# Side-chain replacements in a minibinder against a 2Fe-2S ferredoxin domain

The binder covered a surface made mostly of loops on a 2Fe-2S ferredoxin-type domain-containing protein from Sphingomonadaceae. A cysteine-bearing loop, rich in small nonpolar side chains, lay among tyrosines and scattered charges, and the 82-residue binder set two helices against it. All structures and outcomes were computed, and none was confirmed by experiment.

Target sequence: MAPWPTSTLAPIPLTCQRPSKPPASNAEQRAALERQSQGRTVSVTLEGRKRSISFDSTRGSILENARAAGMPAPYACKAGVCATCRAKLVTGDVHMEANYGLSSDEIARGYILTCQAMPLTDDVSVDFDA

Starting binder sequence: SRAFRRRIRRRLRRHKANYKRDLKNLKNIKKEIKKIKSNPKPSKEERAYLAFLLLMKKILKDALKKEKGMIKEAKYKLRYYQ

Co-folded model of the target and the binder:
């Protein structure tokens, strides 16, 4: 049995079981997610302003879409390692590709990493001010 | 204005908290890397874990640089809006 990641990585939560290498089906699953997310409405709240955007998977995740819409959503890593792109998922559901930066408590409170998130529903609302 | 300054203070606190968390995570990753490297005959699983930790280390170092810049920017804005 491989001792993959242990409690000695407690500061970086083990919230998802990302493979160390993508299997062949991940590319097909990624393409399906991109098709499913395309055109979905995402509402973004940042610094007291709220804007609805139509998700464009060719731009990337929710973070990139918010920034392309002129909202200065913060980021530092874009890799799911830090929490700078954190926002609260107020409504809707998202797919998150990776999460190394959020604790289990933060996830339970509804926080997501917007650099890793794609909308799965049409009512997604994310709040960077929360 | 007061509202603008209040938002910048909130942003500064968030960036400082993120910096502190990432620095702690980096310290823990460095300790784990050292522990694995002290093993003269690491298993295949230990070598794969080491590669993962080295990637995380690089990502965190780059993130800390960006976060430090965000802290400096927020402090600069607070000086001008006092």
């Amino acid at each position: 049995m491989a001792p993959w990641p242990t409690s000695t990585l407690a500061p970086i939560p083990l919230t998802c079981q990302r493979p160390s290498k993508p299997p062949a089906s991940n590319a097909e699953q990624r393409a399906a997610l991109e098709r499913q997310s395309q055109g979905r409405t995402v509402s973004v709240t940042l610094e007291g302003r709220k804007r609805s955007i139509s998700f464009d998977s060719t731009r990337g995740s929710i973070l990139e879409n918010a920034r392309a819409a002129g909202m200065p959503a913060p980021y530092a890593c874009k890799a799911g390692v830090c929490a700078t792109c954190r926002a609260k998922l107020v409504t809707g559901d998202v797919h998150m590709e990776a999460n190394y930066g959020l604790s289990s408590d933060e996830i339970a409170r509804g926080y997501i990493l917007t650099c890793q998130a794609m909308p799965l529903t049409d009512d997604v609302s994310v709040d960077f001010d929360a | 204005s007061r509202a603008f300054r209040r938002r910048i203070r909130r942003r500064l606190r968030r960036h400082k908290a993120n910096y502190k968390r990432d620095l702690k995570n980096l310290k823990n990753i460095k300790k784990e890397i050292k522990k694995i490297k002290s093993n003269p005959k690491p298993s295949k699983e230990e070598r794969a874990y080491l590669a993962f930790l080295l990637l995380m280390k690089k990502i965190l170092k780059d993130a800390l640089k960006k976060e430090k810049g965000m802290i400096k920017e927020a402090k600069y804005k607070l000086r001008y809006y006092q």

Each trial made three replacements in the best design so far, so individual contributions could only be inferred. Replaced residues are the binder's, and the partners they touched are the target's.

## Arg14Trp, Ile29Arg and Glu67Met

Arg14 hydrogen-bonded to the target's C-terminal backbone, Ile29 grazed Ile12, and Glu67 touched Ala76 and hydrogen-bonded to Thr84. Following these replacements, the target was predicted to be bound less well than by the starting design. All three new residues made only glancing contacts, probably poor compensation for the lost hydrogen bonds.

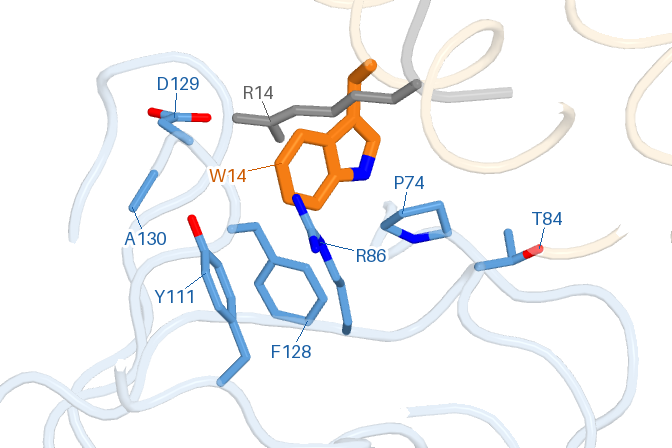
Arg14Trp near target Pro74, Arg86 and Phe128, with the old side chain gray, the new one orange and target residues blue. These views use one predicted model apiece and draw its polar contacts as dashes; the text counts only contacts that most of the models share.

## Asn18Arg, Glu45Asp and Ala63Ile

Asn18 brushed Ala83 and Thr84, Glu45 brushed Trp4, and Ala63 rested on Ala76. The modelled variant engaged the target far less strongly than the best design so far. It could not be placed reliably, leaving the cause unclear.

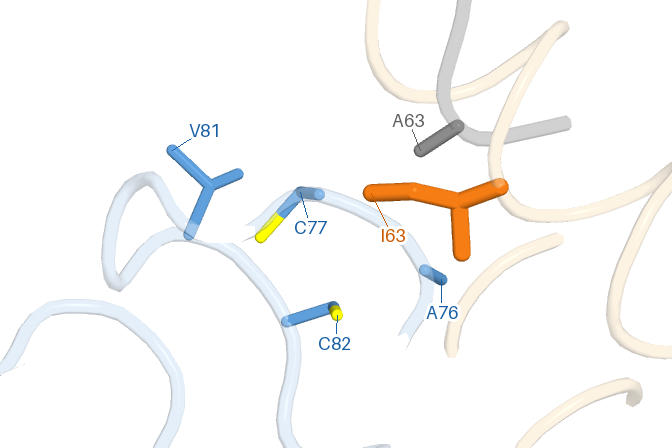
Ala63Ile with target Ala76, Cys77, Val81 and Cys82.

## Arg21Lys, Ala63Val and Lys66Met

Arg21 bonded to the Gly101 backbone and formed a salt bridge with Glu106, while Ala63 and Lys66 touched Ala76. Built from the best design so far, this variant was the weaker predicted binder. Lys21 kept both bonds and Met66 its contact. Val63 additionally reached Cys77 and Cys82, perhaps crowding that loop.

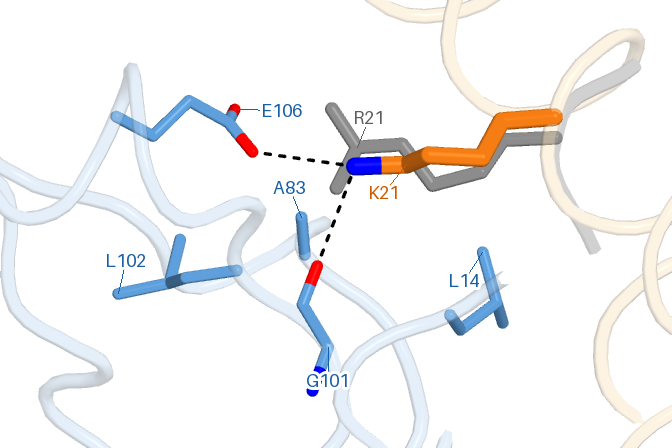
Arg21Lys with target Gly101 and Glu106.

## Arg21Gln, Phe52Glu and Met56Gly

Besides Arg21, this trial replaced Phe52, which lay on Tyr100, and Met56, which lay on Ile12 and Val81. Predicted binding fell below that of the best design so far. Gln21 and Glu52 only skimmed the target and Gly56 lost contact, suggesting that stripping nonpolar cover from Val81 and Tyr100 was costly.

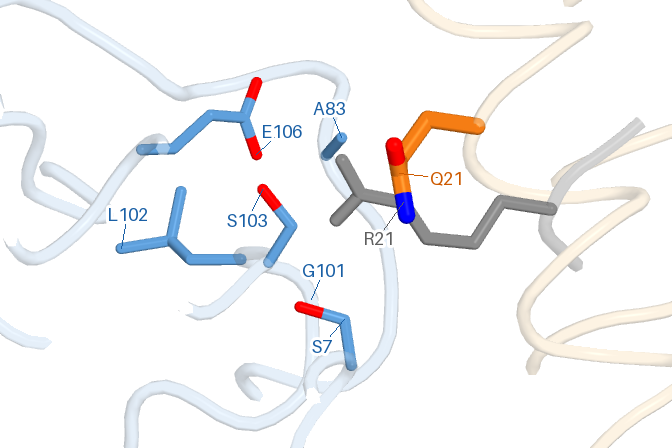
Arg21Gln with target Ala83, Gly101 and Ser103.

## Arg7Leu, Arg11Met and Lys66Arg

Arg7 leaned on Glu47, Arg11 formed a salt bridge with it, and Lys66 touched Ala76. In the model, the variant engaged the target about as strongly as the best design so far. Met11 lost contact, but Leu7 added Asp129 and Arg66 bonded to the Tyr75 backbone. The bridge appeared dispensable, or these gains offset it.

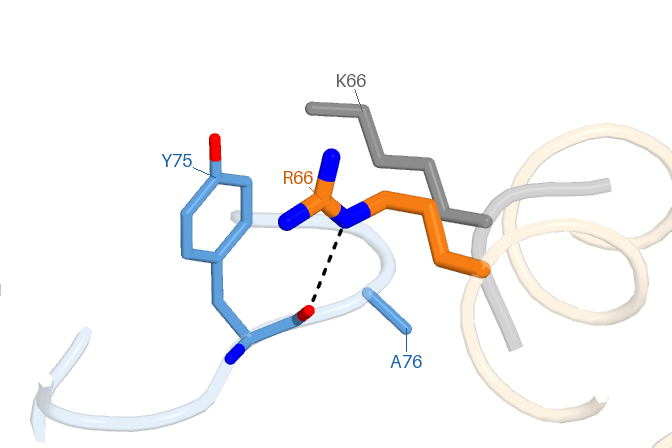
Lys66Arg with target Tyr75 and Ala76.

## Asp22Ala, Glu32Arg and Lys66Ala

Asp22 sat against Cys82 and Lys66 against Ala76, while Glu32 had no stable partner. The variant was computed to be a much weaker binder than its parent. Arg32 reached Ile12, but Ala22 lost contact and Ala66 barely retained it. The alanines were probably too short to span the gap.

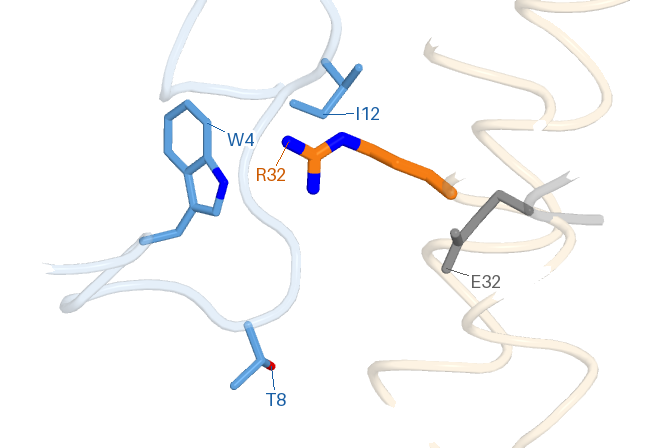
Glu32Arg with target Trp4, Thr8 and Ile12.

## Arg21Asn, Ile29Val and Ile59Met

Arg21 held Gly101 and Glu106, Ile29 grazed Ile12, and Ile59 covered Ala79 and Val81. After replacement, the target was predicted to be bound about as well as before. Val29 lost contact, Met59 preserved the nonpolar packing, and Asn21 kept the Gly101 bond. New salt bridges from binder Arg14 to Glu47 and Asp129 may have offset the one lost at Glu106.

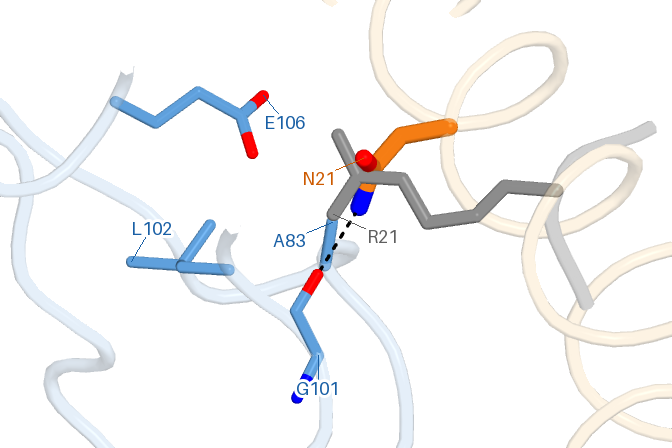
Arg21Asn with target Ala83, Gly101 and Glu106.

## Arg11Pro, Asp22Glu and Ala63Val

Arg11 paired with Glu47, Asp22 touched Cys82, and Ala63 touched Ala76. The modelled variant engaged the target less strongly than the best design so far, although Glu22 gained a bond to the Ala83 backbone. Pro11 met Glu47 without a charge and may have distorted the first helix, while Val63 again pressed on the cysteines.

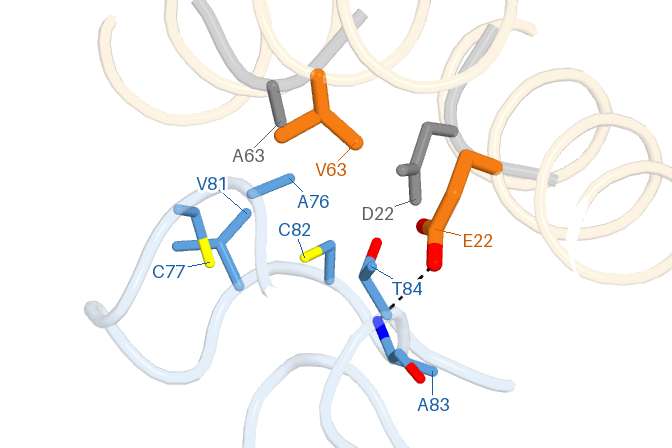
Ala63Val and Asp22Glu with target Ala76, Cys77, Cys82 and Ala83.

## Arg21Tyr, Glu32Asn and Ile59Arg

Arg21 bridged to Glu106, Glu32 was free, and Ile59 covered Ala79 and Val81. Relative to its parent, this variant was the weaker predicted binder. Tyr21 hydrogen-bonded to Ser103 and Glu106, and Asn32 remained free. Arg59 placed a charge on a nonpolar patch, a likely penalty.

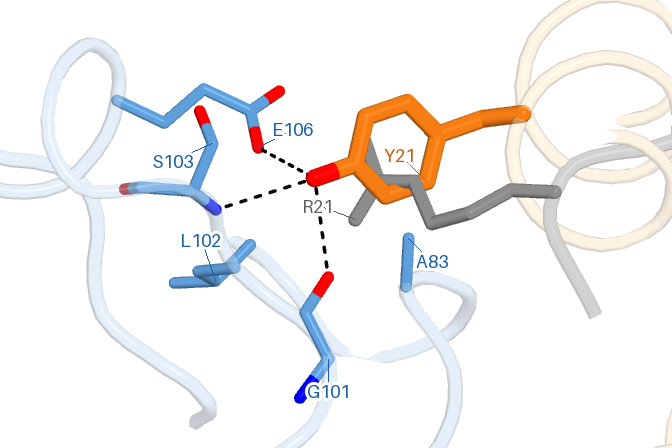
Arg21Tyr with target Ala83, Ser103 and Glu106.

## Arg21Trp, Tyr49Leu and Ala63Phe

Arg21 held Gly101 and Glu106, Tyr49 lay on Trp4, and Ala63 on Ala76. With these replacements, the target was expected to be bound less well than by the best design so far. Trp21 packed broadly and bonded to both former partners, whereas Leu49 lost contact. Phe63 reached the cysteines, where its bulk may have outweighed any gain.

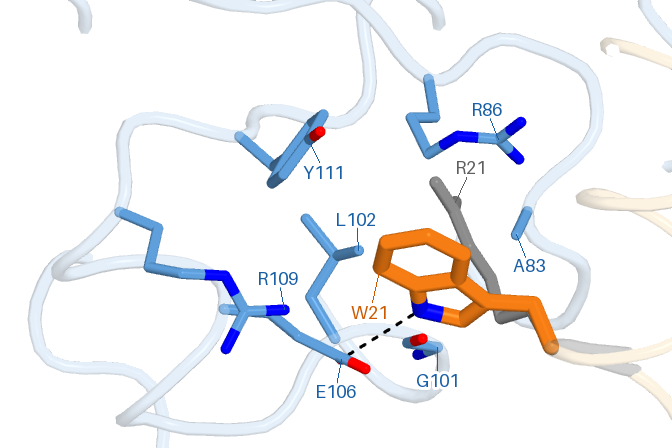
Arg21Trp with target Arg86, Gly101, Glu106 and Tyr111, the old binder laid onto the new pose.

## Asn25Phe, Ile29Tyr and Met70Ser

Asn25 touched the target's Pro11, Ile29 grazed Ile12, and Met70 lay on Tyr75 and Thr84. The variant engaged the target far more weakly in the prediction than the best design so far. Phe25 only brushed Tyr100 and Gly101, and Tyr29 and Ser70 had no stable partners. Contact lost on both helices plausibly contributed.

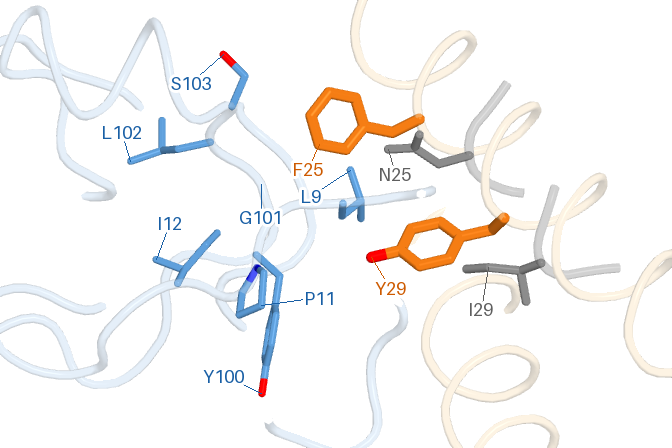
Asn25Phe and Ile29Tyr with target Pro11, Ile12, Tyr100 and Gly101.

## Ile29Leu, Glu45Arg and Leu60Asp

Ile29 and Glu45 skimmed Ile12 and Trp4, respectively, while Leu60 packed against Val81. The variant was a far weaker predicted binder than its parent. No dependable pose emerged, but a carboxylate facing nonpolar Val81 was the likeliest cause.

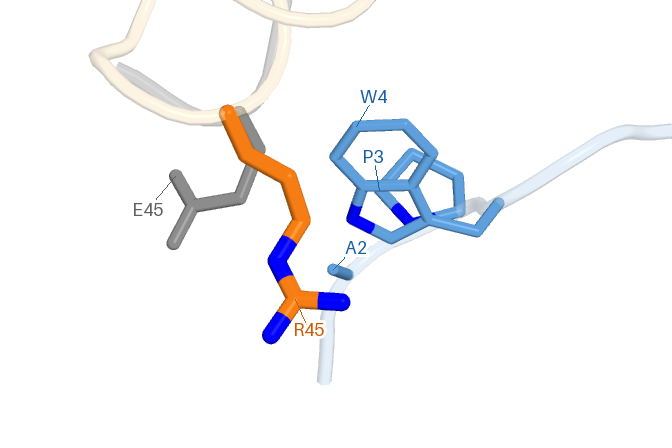
Glu45Arg with target Ala2, Pro3 and Trp4, the variant laid onto the earlier design's pose.

## Lys35Arg, Glu45Lys and Tyr49Asp

Lys35 had no stable partner, Glu45 brushed Trp4, and Tyr49 lay against it. Following replacement, predicted binding roughly matched that of the best design so far. None of the new residues held the target, suggesting that its N-terminal Trp4 contributed little.

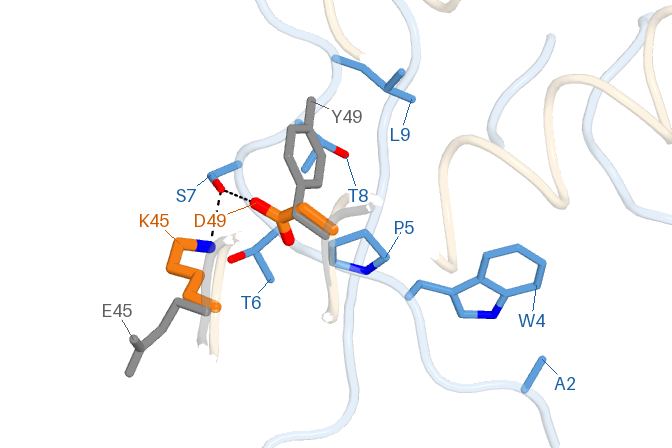
Tyr49Asp and Glu45Lys with target Ala2, Trp4 and Pro5.

## Ile29Lys, Tyr49Gly and Met70Gln

Ile29 grazed Ile12, Tyr49 touched Trp4, and Met70 touched Tyr75 and Thr84. The modelled variant engaged the target about as strongly as the best design so far. Lys29 and Gly49 made no lasting contact. Gln70 bonded to the Tyr75 backbone, so length may have mattered more there than nonpolar character.

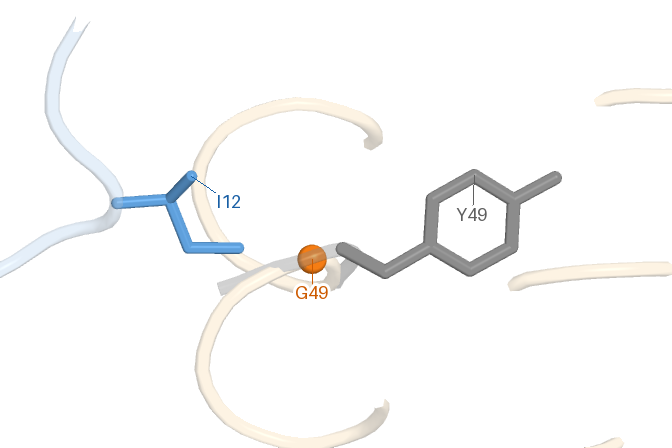
Tyr49Gly with target Ile12, the old binder laid onto the new pose.

## Ile29Phe, Glu32Leu and Ala63Ile

Ile29 grazed Ile12, Glu32 was free, and Ala63 rested on Ala76. Against its parent, the variant was computed to be the weaker binder. Phe29 only brushed Cys16 and Leu32 stayed free. Ile63 touched more of the cysteine loop, yet binder Asp22 and Phe52 lost their partners, consistent with excess bulk displacing the helices.

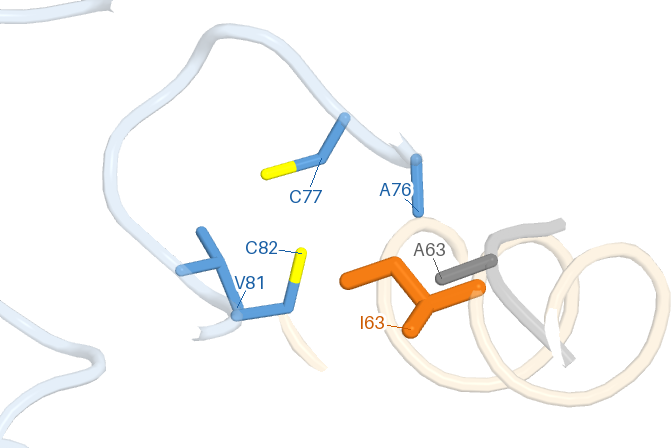
Ala63Ile with target Ala76, Cys77, Val81 and Cys82.

## Arg10Leu, Phe52Leu and Met56Ile

Arg10 had no stable partner, Phe52 lay on Tyr100, and Met56 on Ile12 and Val81. With these replacements, the target was predicted to be bound better, and the variant became the best design so far. Leu10 remained free, Leu52 kept Tyr100, and Ile56 spanned Val81 and Tyr100. These compact nonpolar residues may have seated the binder more snugly, as its Asn18 and Asp22 also gained contacts with Ala83.

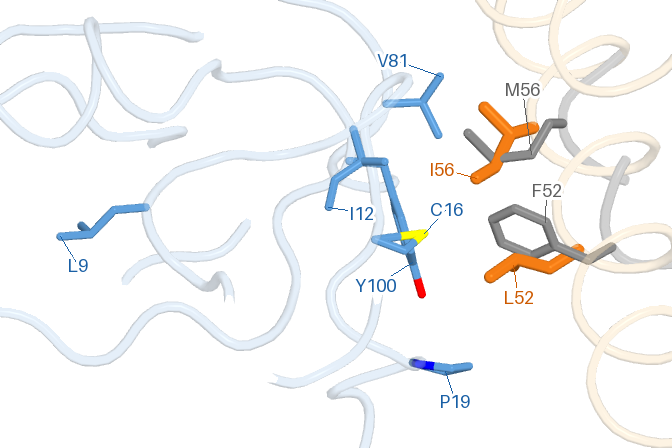
Phe52Leu and Met56Ile with target Ile12, Val81 and Tyr100.

## Asn18Ile, Ala63Tyr and Glu67Met

In the new parent, Asn18 touched Ala83, Ala63 touched Cys82, and Glu67 bonded to Thr84. The modelled variant engaged the target less strongly than that parent. Ile18 moved to Arg86, Met67 lost contact, and Tyr63 lay on Ala76 and Cys82. Binder Asp22 and Leu60 lost contacts with this loop, again suggesting crowding.

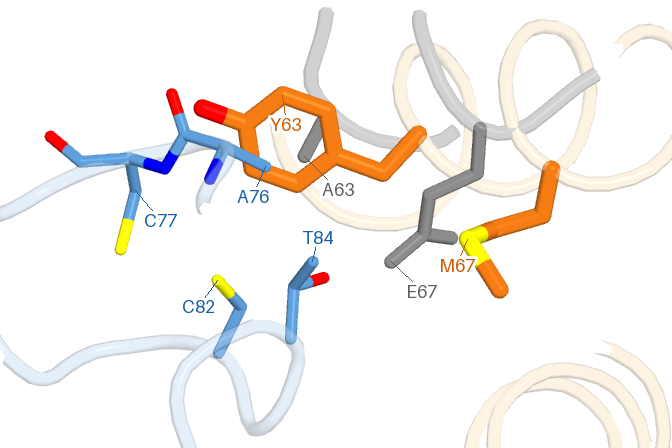
Ala63Tyr and Glu67Met with target Ala76, Cys82 and Thr84.

## Arg14Tyr, Asn28Val and Ile56Lys

Arg14 bonded to the Phe128 backbone and paired with Asp129, Asn28 was free, and Ile56 covered Val81 and Tyr100. Built from the best design so far, the variant was a much weaker predicted binder. Val28 stayed free, and Tyr14 gained packing and backbone bonds but forfeited the salt bridge. Lys56 brought a charge onto the nonpolar patch, probably at considerable cost.

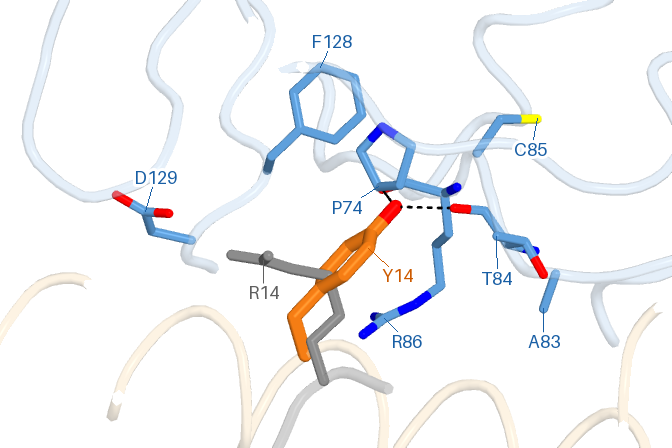
Arg14Tyr with target Pro74, Thr84, Arg86 and Asp129.

## His15Leu, Ile29Trp and Lys35Arg

His15 touched Pro74, while Ile29 and Lys35 had no stable partners. Following replacement, the target was predicted to be bound better than by the best design so far, and all three were kept. Only Trp29 made steady contact, against Tyr100. Its large ring may have reached where phenylalanine and tyrosine had not, although Leu15 or Arg35 could have contributed indirectly.

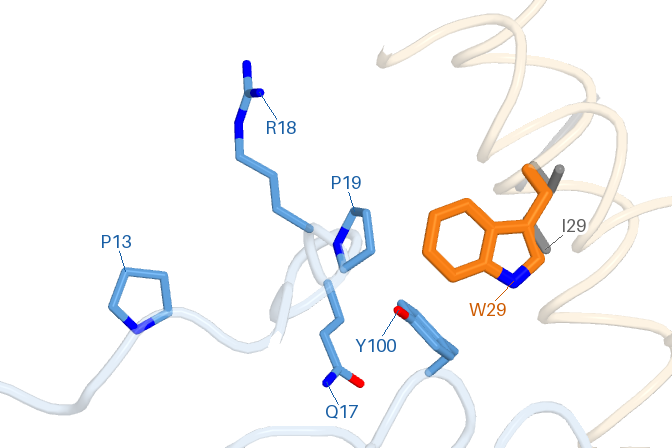
Ile29Trp with target Pro13, Pro19 and Tyr100.

## The resulting design

This last variant was the best overall, carrying Arg10Leu, His15Leu, Ile29Trp, Lys35Arg, Phe52Leu and Met56Ile. It was predicted to bind far better than the starting design, with a confidently modelled interface.

Final binder sequence: SRAFRRRIRLRLRRLKANYKRDLKNLKNWKKEIKRIKSNPKPSKEERAYLALLLLIKKILKDALKKEKGMIKEAKYKLRYYQ

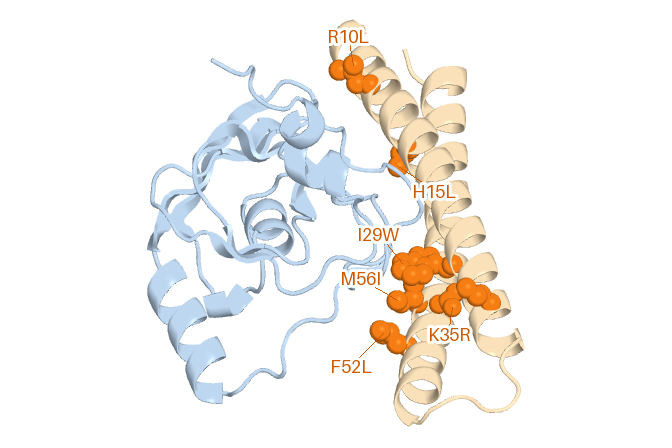
The final complex, with the target pale blue, the binder pale orange and side chains differing from the start as orange spheres.

## What the target wants from a binder

The predictions favored nonpolar side chains at binder positions 56, 59 and 60, over target Ala79, Val81 and Cys82, with Ile56 and Trp29 meeting target Tyr100. Every variant with a charge at 56, 59 or 60 fared worse. So did every variant that enlarged binder Ala63, despite added contacts, which argues for keeping it small.

Around this core, the predictions favored polar residues: binder Arg14 toward target Asp129, Asn18 and Asp22 toward the Ala83 backbone, Glu67 toward Thr84, and arginine or asparagine at 21 toward Gly101. Aromatic residues at 14 or 21 appeared only in weaker predicted binders. Long side chains were preferred at binder positions 66 and 70, near target Tyr75 and Ala76, whereas positions 35, 45 and 49 seemed permissive. Because replacements always came together, these preferences remain inferences.